# Antibody Fv mutations against RecX

Target, bacterial regulatory protein RecX: MVNDVDKELSEKYCTRFGMISVEKGFISAEQVKEALSEQLDDNLANRPHRLIGRILLDRGWMTPQQIETVLNELFKRERTG

Starting Fv, numbered sequentially along each chain: VH: QVQLVQSGAEVKKPGSSVKVSCKASGGTSSNDRISWVRQAPGQGLEWMGWIFLNYSYSNYAQKFQGRVIITADESSNTAYMELNSLKSEDTAVYYCAKRDFSPPGKPDSLTYNALDIWGQGTMVTVSS VL: DIVLTQTPLSLPVSLGDQASISCRSSQSLVRSNGQNYLHWYLQKPGQSPKLLIYKASNRFSGVPDRFSGSGSGTDFTLKISRVEAEDLGVYFCSQTFYSPGWTFGAGTKLELK

The predicted pose of the binder on its target:
């Protein structure tokens, strides 16, 4: 079962999720590009759609704690911005 | 160096369960992800699932969903694979394996998901 | 579902021969950046598998240069320029194009004639 909060935030702010992840040093810009390319390939192959955070997690490029940190930062920026 | 050491061989009856341990040592990262792969005699390799050693997050191959439970004990750096409702076709060597964690910005070493560190294997024999 | 088909399943050789092992994927394994998510392992008798080649053509640390990988998309080849006794065993290709998880070929047994 997909976490509804993770799905909504990652889907809505997919590019911003990637940018914050790079800012925090969790992944490189190249890893973000590869994850987005995999997401596209999933869609073109009619595979289930995965948000970028889930792909990064499934690749083992980000840990569950790092995903949560980025999601909290996204949530915080939306409240204050 | 990083080592994965597995529990010993087991002989089981059909319908029972087996739980294989995999202890990581030698400079492991808190971000380690342990995969489980099996090999029936004379056959190829089958990926079963993985777990982040230091987190409650795992993923299972569809073939094994509902029969396999992969867990971890962070305090001992040990992952466990439990396979339930054993059948004779589950007779295999069970391996744990991992990829070395690499820092961001190293494209050819960081983006591969090949398994480069393997445990010694655990033979599980299911027979009446 | 990606299927990896290895040929041959058994490859008898003499020491010093060149050996060539093929892996064909049912789907392309190349991403737009040109990287191929195809890897090669060797399993010697009584041992666990060991990584030889990652991303089609990159030798893993400590792998002799007599091993080379090539190919892109759906067709990949592992070559050994001069087979030595320590090279005998079962060779597997594996793919990681779609995360999570791994798919493995059935293996090619490199053995003496």
């Amino acid at each position: 079962m997909v976490n509804d909060v993770d799905k909504e935030l990652s889907e809505k702010y997919c590019t911003r999720f990637g940018m914050i992840s790079v800012e925090k040093g969790f992944i490189s810009a190249e890893q973000v590009k590869e994850a987005l390319s995999e997401q596209l390939d999933d869609n073109l192959a009619n595979r289930p759609h995965r948000l970028i955070g889930r792909i990064l997690l499934d690749r083992g490029w980000m840990t569950p704690q790092q995903i949560e940190t980025v999601l909290n930062e996204l949530f915080k920026r939306e409240r204050t911005g | 160096q990083v080592q994965l050491v597995q529990s010993g061989a087991e002989v089981k009856k059909p319908g029972s369960s087996v739980k294989v341990s995999c202890k990581a040592s030698g400079g492991t990262s808190s971000n380690d992800r342990i995969s489980w792969v099996r090999q029936a005699p004379g056959q190829g390799l089958e990926w079963m699932g993985w777990i982040f050693l230091n987190y409650s997050y795992s993923n299972y191959a569809q073939k094994f969903q509902g029969r396999v439970i992969i867990t971890a004990d962070e305090s001992s750096n040990t992952a466990y694979m439990e396979l339930n409702s054993l059948k004779s076709e589950d007779t295999a060597v069970y391996y744990c394996a991992k990829r070395d964690f690499s820092p961001p910005g190293k494209p050819d070493s960081l983006t591969y998901n090949a398994l480069d560190i393997w445990g010694q294997g655990t033979m599980v024999t299911v027979s009446s | 579902d990606i299927v990896l088909t290895q040929t041959p399943l058994s490859l008898p050789v003499s020491l010093g021969d060149q050996a060539s092992i093929s892996c064909r994927s049912s789907q392309s394994l190349v991403r737009s950046n040109g990287q191929n998510y195809l890897h090669w392992y060797l399993q010697k008798p009584g041992q666990s598998p060991k990584l030889l080649i990652y991303k089609a053509s990159n030798r893993f640390s400590g792998v002799p240069d007599r091993f080379s990988g090539s190919g892109s998309g759906t067709d990949f080849t592992l070559k050994i320029s001069r087979v030595e006794a320590e090279d005998l065993g079962v060779y597997f290709c594996s793919q990681t194009f779609y995360s999570p998880g791994w798919t493995f070929g059935a293996g090619t047994k490199l053995e003496l004639k």

All structures and binding effects here are computed, not measured.

## VH p.Leu110Gln

What does a polar side chain do here in CDR-H3?

Prediction: Binding is essentially unchanged, so the starting Fv remains the template. The backbone hydrogen bond from VH Leu110 to RecX Trp61 disappears. New contacts may compensate: VH Pro104 with RecX Phe26, and VL Ser32 with RecX Ser37.

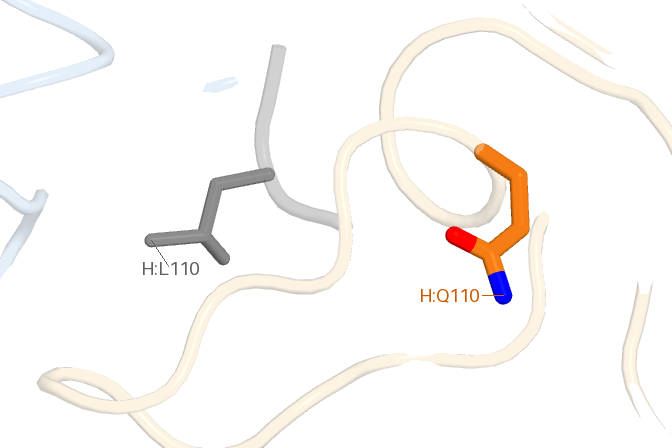
VH p.Leu110Gln, overlaid on the new pose, with the old side chain gray and the new orange; RecX residues, blue in close-ups, are too distant to appear. Throughout, dashed lines are the polar contacts of just the one model drawn; the text goes by what most predictions agree on, which may be fewer bonds.

## VH p.Tyr57Phe/p.Pro104Phe and VL p.Arg31Thr

How does a candidate altered in CDR-H2, H3 and L1 fare?

Prediction: It scores far below the template, with no reliable binding mode. Phenylalanine lacks the hydroxyl linking VH Tyr57 to RecX Arg54, and threonine cannot replace VL Arg31's salt bridges to RecX Glu38 and Asp41. Either loss could matter, while VH Pro104 only grazes the target.

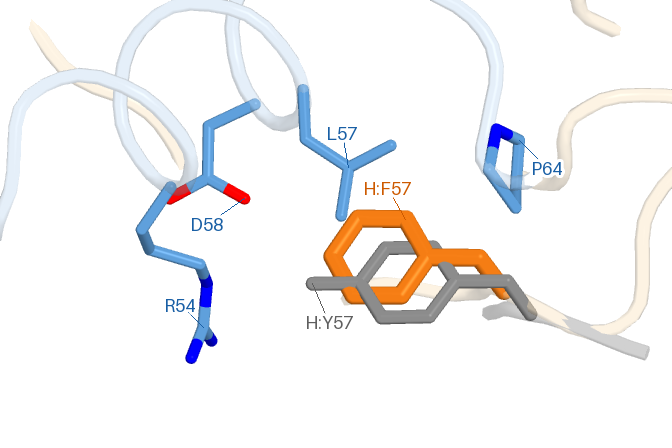
VH p.Tyr57Phe on the template's pose, beside RecX Arg54, Leu57, Asp58 and Pro64.

## VH p.Arg33Thr

What follows from shortening this CDR-H1 side chain?

Prediction: Affinity increases, and this candidate becomes the template. Threonine gives up arginine's hydrogen bond to the RecX Asp58 backbone and only brushes Gly60. VH Trp50 and Phe52 now pack against that glycine, suggesting that the smaller residue lets the aromatic rings settle closer.

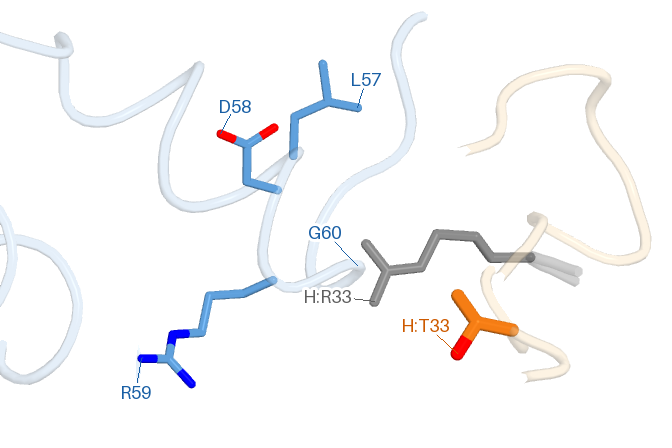
VH p.Arg33Thr near RecX Leu57, Asp58, Arg59 and Gly60.

## VH p.Asp116Asn

Does neutralizing this CDR-H3 charge matter?

Prediction: Affinity stays about level, and the template is kept. Neither residue makes a lasting target contact. VH Asn113 loses a hydrogen bond to the RecX Arg59 backbone, apparently at little cost.

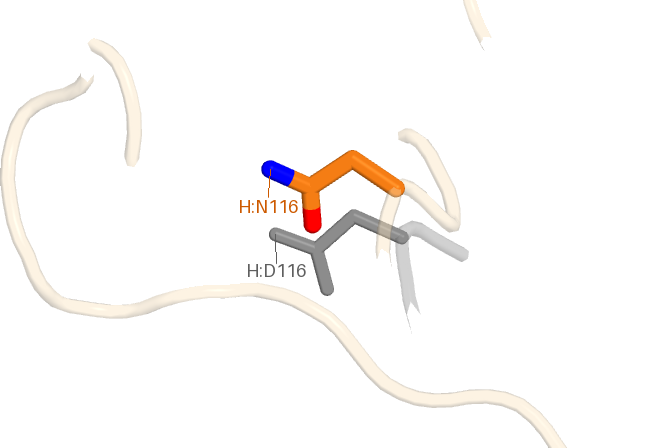
VH p.Asp116Asn, with no RecX residue close enough to draw.

## VH p.Thr33Gln/p.Tyr55Leu and VL p.Arg31Asn/p.Tyr98Gly

What happens when CDR-H1, H2, L1 and L3 change together?

Prediction: Binding is greatly reduced, and no dependable pose emerges. VL Arg31's charge is removed, along with the rings of VH Tyr55 and VL Tyr98, which rest on RecX Pro64 and Arg47 respectively. Glutamine also adds bulk near RecX Gly60. These effects cannot be separated.

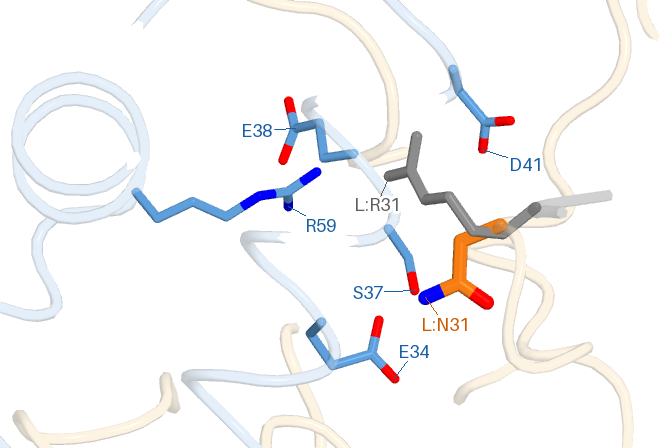
VL p.Arg31Asn on the template's pose, near RecX Glu34, Ser37, Glu38, Asp41 and Arg59.

## VH p.Tyr55Lys/p.Tyr57Gly/p.Ser109Glu and VL p.Ser99Phe

How do these CDR-H2, H3 and L3 mutations affect the complex?

Prediction: They strongly destabilize it, leaving the pose uncertain. In the template, VL Ser99 hydrogen-bonds to RecX Glu38 and Arg50, a polar site that probably suits phenylalanine poorly. Both VH tyrosine rings that cover RecX Pro64 are also removed. VH Ser109 has no stable contact to lose.

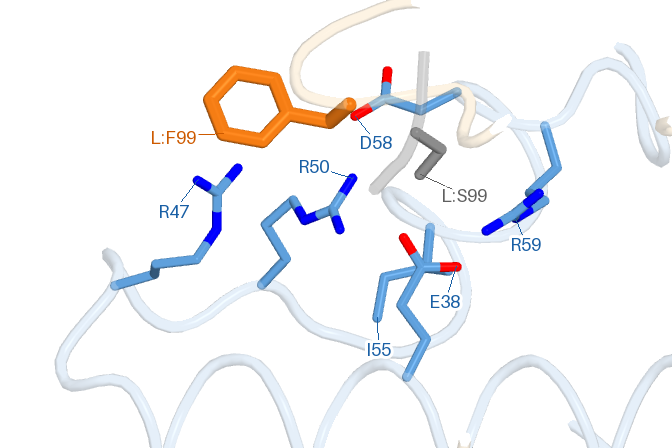
VL p.Ser99Phe on the template's pose, among RecX Glu38, Arg47, Arg50, Ile55, Asp58 and Arg59.

## VH p.Tyr57Thr/p.Thr111Asn and VL p.Pro100Ile

Where does this CDR-H2, H3 and L3 combination land?

Prediction: It scores far below the template, and the pose shifts. VH Thr57 just reaches RecX Leu57, whereas tyrosine covers both Leu57 and Pro64. VH residue 111 moves from RecX Glu30 and Glu34 to Trp61, and VL residue 100 from RecX Asp58 to Arg50. VH Trp50 and Arg99 lose RecX Gly60, which new CDR-L1 contacts with RecX Glu34 apparently cannot offset.

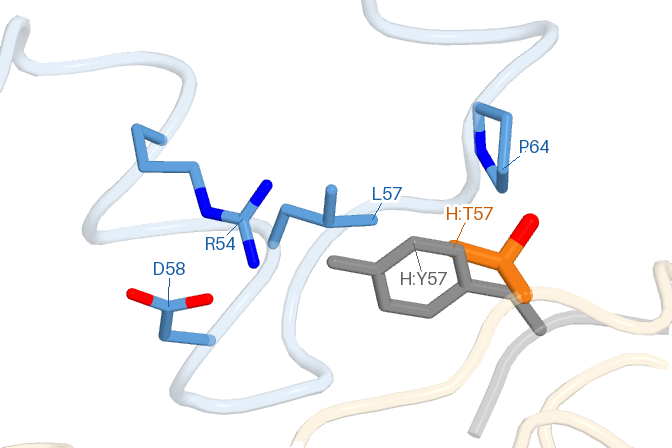
VH p.Tyr57Thr beside RecX Arg54, Leu57, Asp58 and Pro64.

## VH p.Ser30Gly/p.Thr33Asp/p.Tyr57Phe and VL p.Arg31His

What is the effect of these CDR-H1, H2 and L1 mutations?

Prediction: Affinity decreases sharply, with no trustworthy pose. Histidine is shorter than VL Arg31 and mostly neutral, so it is unlikely to preserve the salt bridges. VH Phe57 keeps a ring but no hydroxyl, and VH Asp33 may put like charge near RecX Asp58. VH Ser30 only skims RecX Thr63.

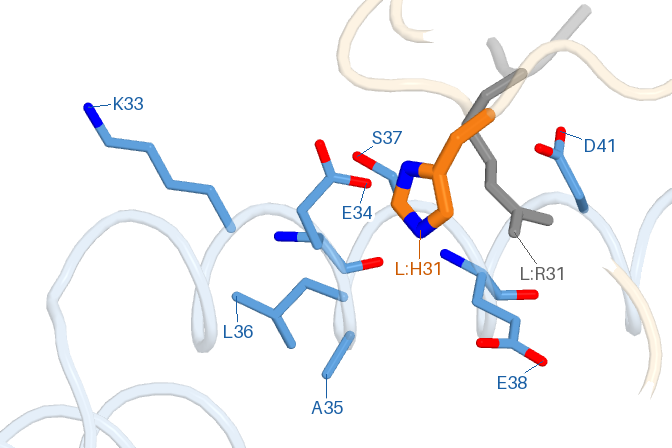
VL p.Arg31His on the template's pose, near RecX Glu34, Ser37, Glu38 and Asp41.

## VH p.Tyr57Met/p.Ser109Pro and VL p.Ser99Gly

How does binding respond to methionine in CDR-H2, proline in H3 and glycine in L3?

Prediction: It is severely impaired, and the model cannot place the Fv reliably. Glycine lacks the VL Ser99 hydroxyl that links RecX Glu38 and Arg50. Methionine offers RecX Leu57 and Pro64 no flat ring, and proline could reshape CDR-H3. Any of these may contribute.

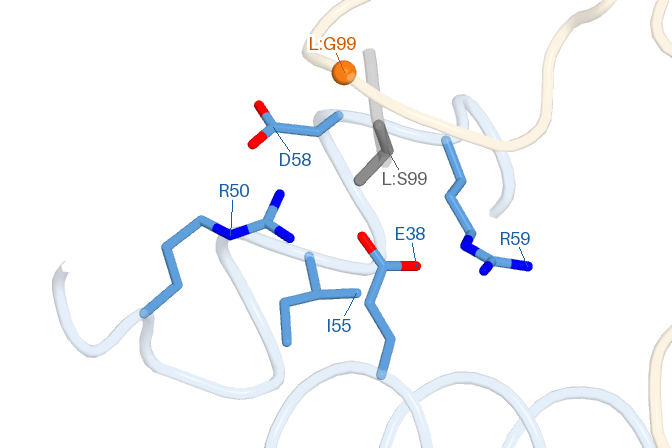
VL p.Ser99Gly near RecX Glu38, Arg50, Ile55, Asp58 and Arg59.

## VH p.Trp50Ile/p.Tyr57Ile and VL p.Arg31Asn

What comes of isoleucines in CDR-H2 and asparagine in L1?

Prediction: Binding is greatly reduced, with no well-defined pose. VH Trp50 and Tyr57 together cover RecX Leu57, Asp58, Gly60 and Pro64, probably more surface than isoleucines can span. The simultaneous loss of VL Arg31's charge could also explain the drop.

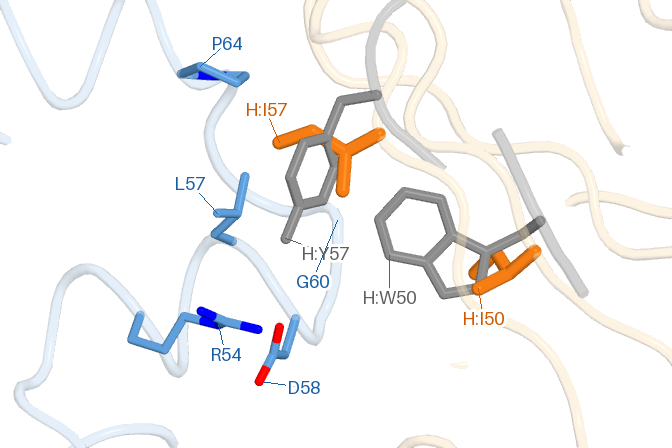
VH p.Trp50Ile/p.Tyr57Ile on the template's pose, beside RecX Arg54, Leu57, Asp58, Gly60 and Pro64.

## VH p.Asn31Thr/p.Phe52Tyr and VL p.Ser32Thr/p.Tyr98Asp

How do polar replacements in CDR-H1, H2, L1 and L3 compare with the template?

Prediction: Affinity decreases, so they are not kept. VH Tyr52 adds hydrogen bonds to the RecX Leu57 and Met62 backbone, VL Thr32 bonds to RecX Ser37, and VL Asp98 trades packing on RecX Arg47 for a salt bridge. However, VH Thr31 loses asparagine's bond to the RecX Trp61 backbone, and VL Ser99 loses its backbone bond to RecX Glu38. The contacts do not clearly explain the decline, though new polar bonds may not repay the cost of shedding water.

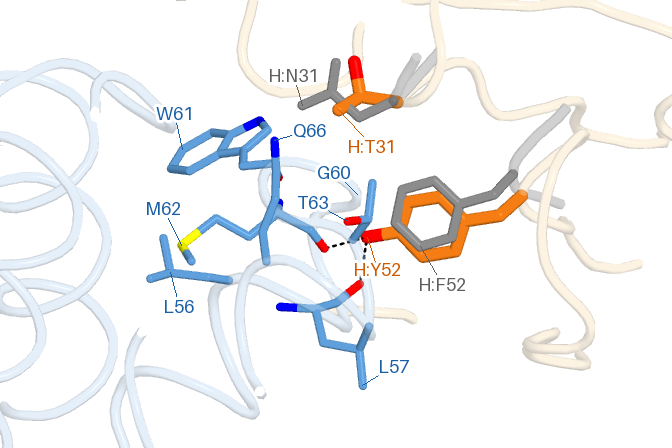
VH p.Asn31Thr/p.Phe52Tyr near RecX Leu57, Gly60, Trp61, Met62 and Thr63.

## VH p.Arg99Lys/p.Asp108Gly/p.Leu110Ile/p.Tyr112Thr

What does remodelling CDR-H3 do?

Prediction: Binding is improved, making this the template. Lysine gives up VH Arg99's hydrogen bond to the RecX Gly60 backbone, and the other new residues make no persistent contact. The benefit may be indirect: VH Thr111 now bonds to RecX Glu34 and packs against Trp61, while VH Thr33 rests on RecX Gly60. No single mutation can be credited.

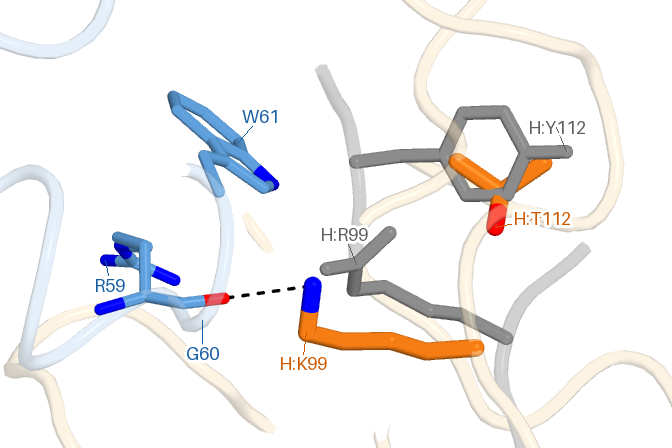
VH p.Arg99Lys/p.Tyr112Thr near RecX Arg59, Gly60 and Trp61.

## VH p.Asn59Arg/p.Lys99Ser and VL p.Thr96Trp/p.Ser99Gln

What results from these CDR-H2, H3 and L3 replacements?

Prediction: The complex is strongly destabilized and its arrangement unclear. VL Thr96 and Ser99 both contact RecX Arg59, so larger residues could crowd it and disturb Ser99's hydrogen bonds. VH Asn59 and Lys99 touch RecX only lightly, but their mutations may also contribute.

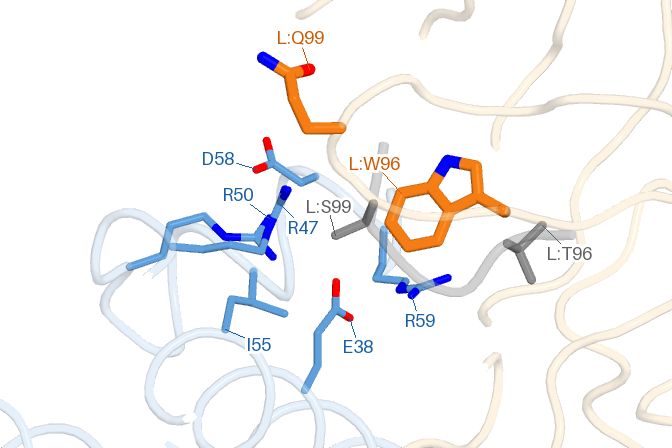
VL p.Thr96Trp/p.Ser99Gln on the template's pose, near RecX Glu38, Arg50, Asp58 and Arg59.

## VH p.Asn113Glu and VL p.Asn33Ser/p.Thr96Asp

How do acids in CDR-H3 and L3 fare alongside serine in L1?

Prediction: The candidate scores above the template and replaces it. VL Asp96 keeps the backbone hydrogen bond to RecX Arg59 and adds a salt bridge. VH residue 113 switches from RecX Arg59 to bonding and packing with Trp61, and VL residue 33 leaves RecX Ser37 to bond with Glu34. VH Tyr57 gains bonds to RecX Arg54 and Asp58, while VH Thr33 and Trp50 release RecX Gly60. Charge pairing plausibly helps, but is not tested alone.

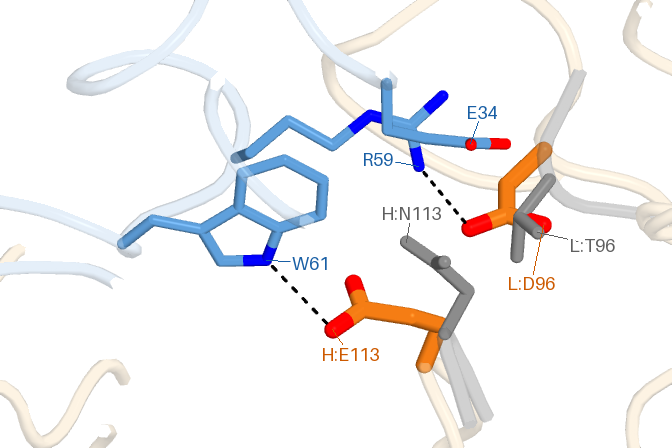
VH p.Asn113Glu and VL p.Thr96Asp beside RecX Glu34, Arg59 and Trp61.

## VH p.Trp50Ile and VL p.Arg31Lys/p.Ser33Arg

What do isoleucine in CDR-H2 and basic residues in L1 bring?

Prediction: Affinity decreases steeply, with no credible pose, and the template stands. Lysine keeps VL Arg31's charge but lacks its forked, hydrogen-bonding tip. VL Arg33 may be too large for serine's place beside RecX Glu34, and VH Trp50's ring is removed from RecX Leu57 and Asp58. The cause remains unresolved.

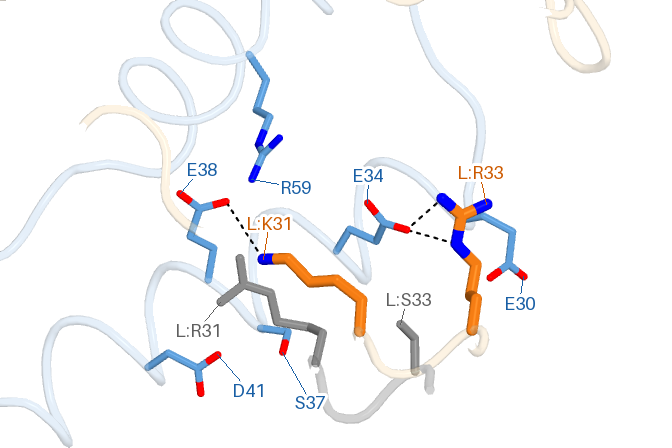
VL p.Arg31Lys/p.Ser33Arg on the template's pose, near RecX Glu34, Ser37, Glu38, Asp41 and Arg59.

## The resulting Fv and what the predictions favor

The best design carries VH p.Arg33Thr/p.Arg99Lys/p.Asp108Gly/p.Leu110Ile/p.Tyr112Thr/p.Asn113Glu and VL p.Asn33Ser/p.Thr96Asp. Its predicted binding is far better than that of the starting Fv, and its interface is modelled with confidence.

Final sequence: VH: QVQLVQSGAEVKKPGSSVKVSCKASGGTSSNDTISWVRQAPGQGLEWMGWIFLNYSYSNYAQKFQGRVIITADESSNTAYMELNSLKSEDTAVYYCAKKDFSPPGKPGSITTEALDIWGQGTMVTVSS VL: DIVLTQTPLSLPVSLGDQASISCRSSQSLVRSSGQNYLHWYLQKPGQSPKLLIYKASNRFSGVPDRFSGSGSGTDFTLKISRVEAEDLGVYFCSQDFYSPGWTFGAGTKLELK

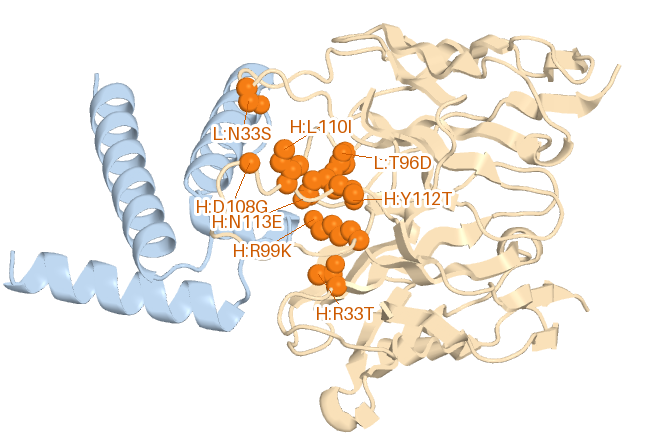
The final complex, with RecX pale blue, the Fv pale orange and mutated side chains as orange spheres.

The predictions favor aromatic VH Trp50, Phe52, Tyr55 and Tyr57 over the RecX stretch from Leu57 to Gln65, with a small residue at VH 33. On the polar side, they favor VL Arg31 against RecX Glu38 and Asp41, and compact VL Ser99 between RecX Glu38 and Arg50. As a set, VL Asp96 at RecX Arg59, VH Glu113 at RecX Trp61 and VL Ser33 at RecX Glu34 also help.

They argue against replacing VH Tyr57, VL Arg31 or VL Ser99: every large predicted loss involves at least one of these, although none is mutated alone. They also caution against adding polar contacts for their own sake, since a candidate can gain hydrogen bonds and still lose predicted affinity.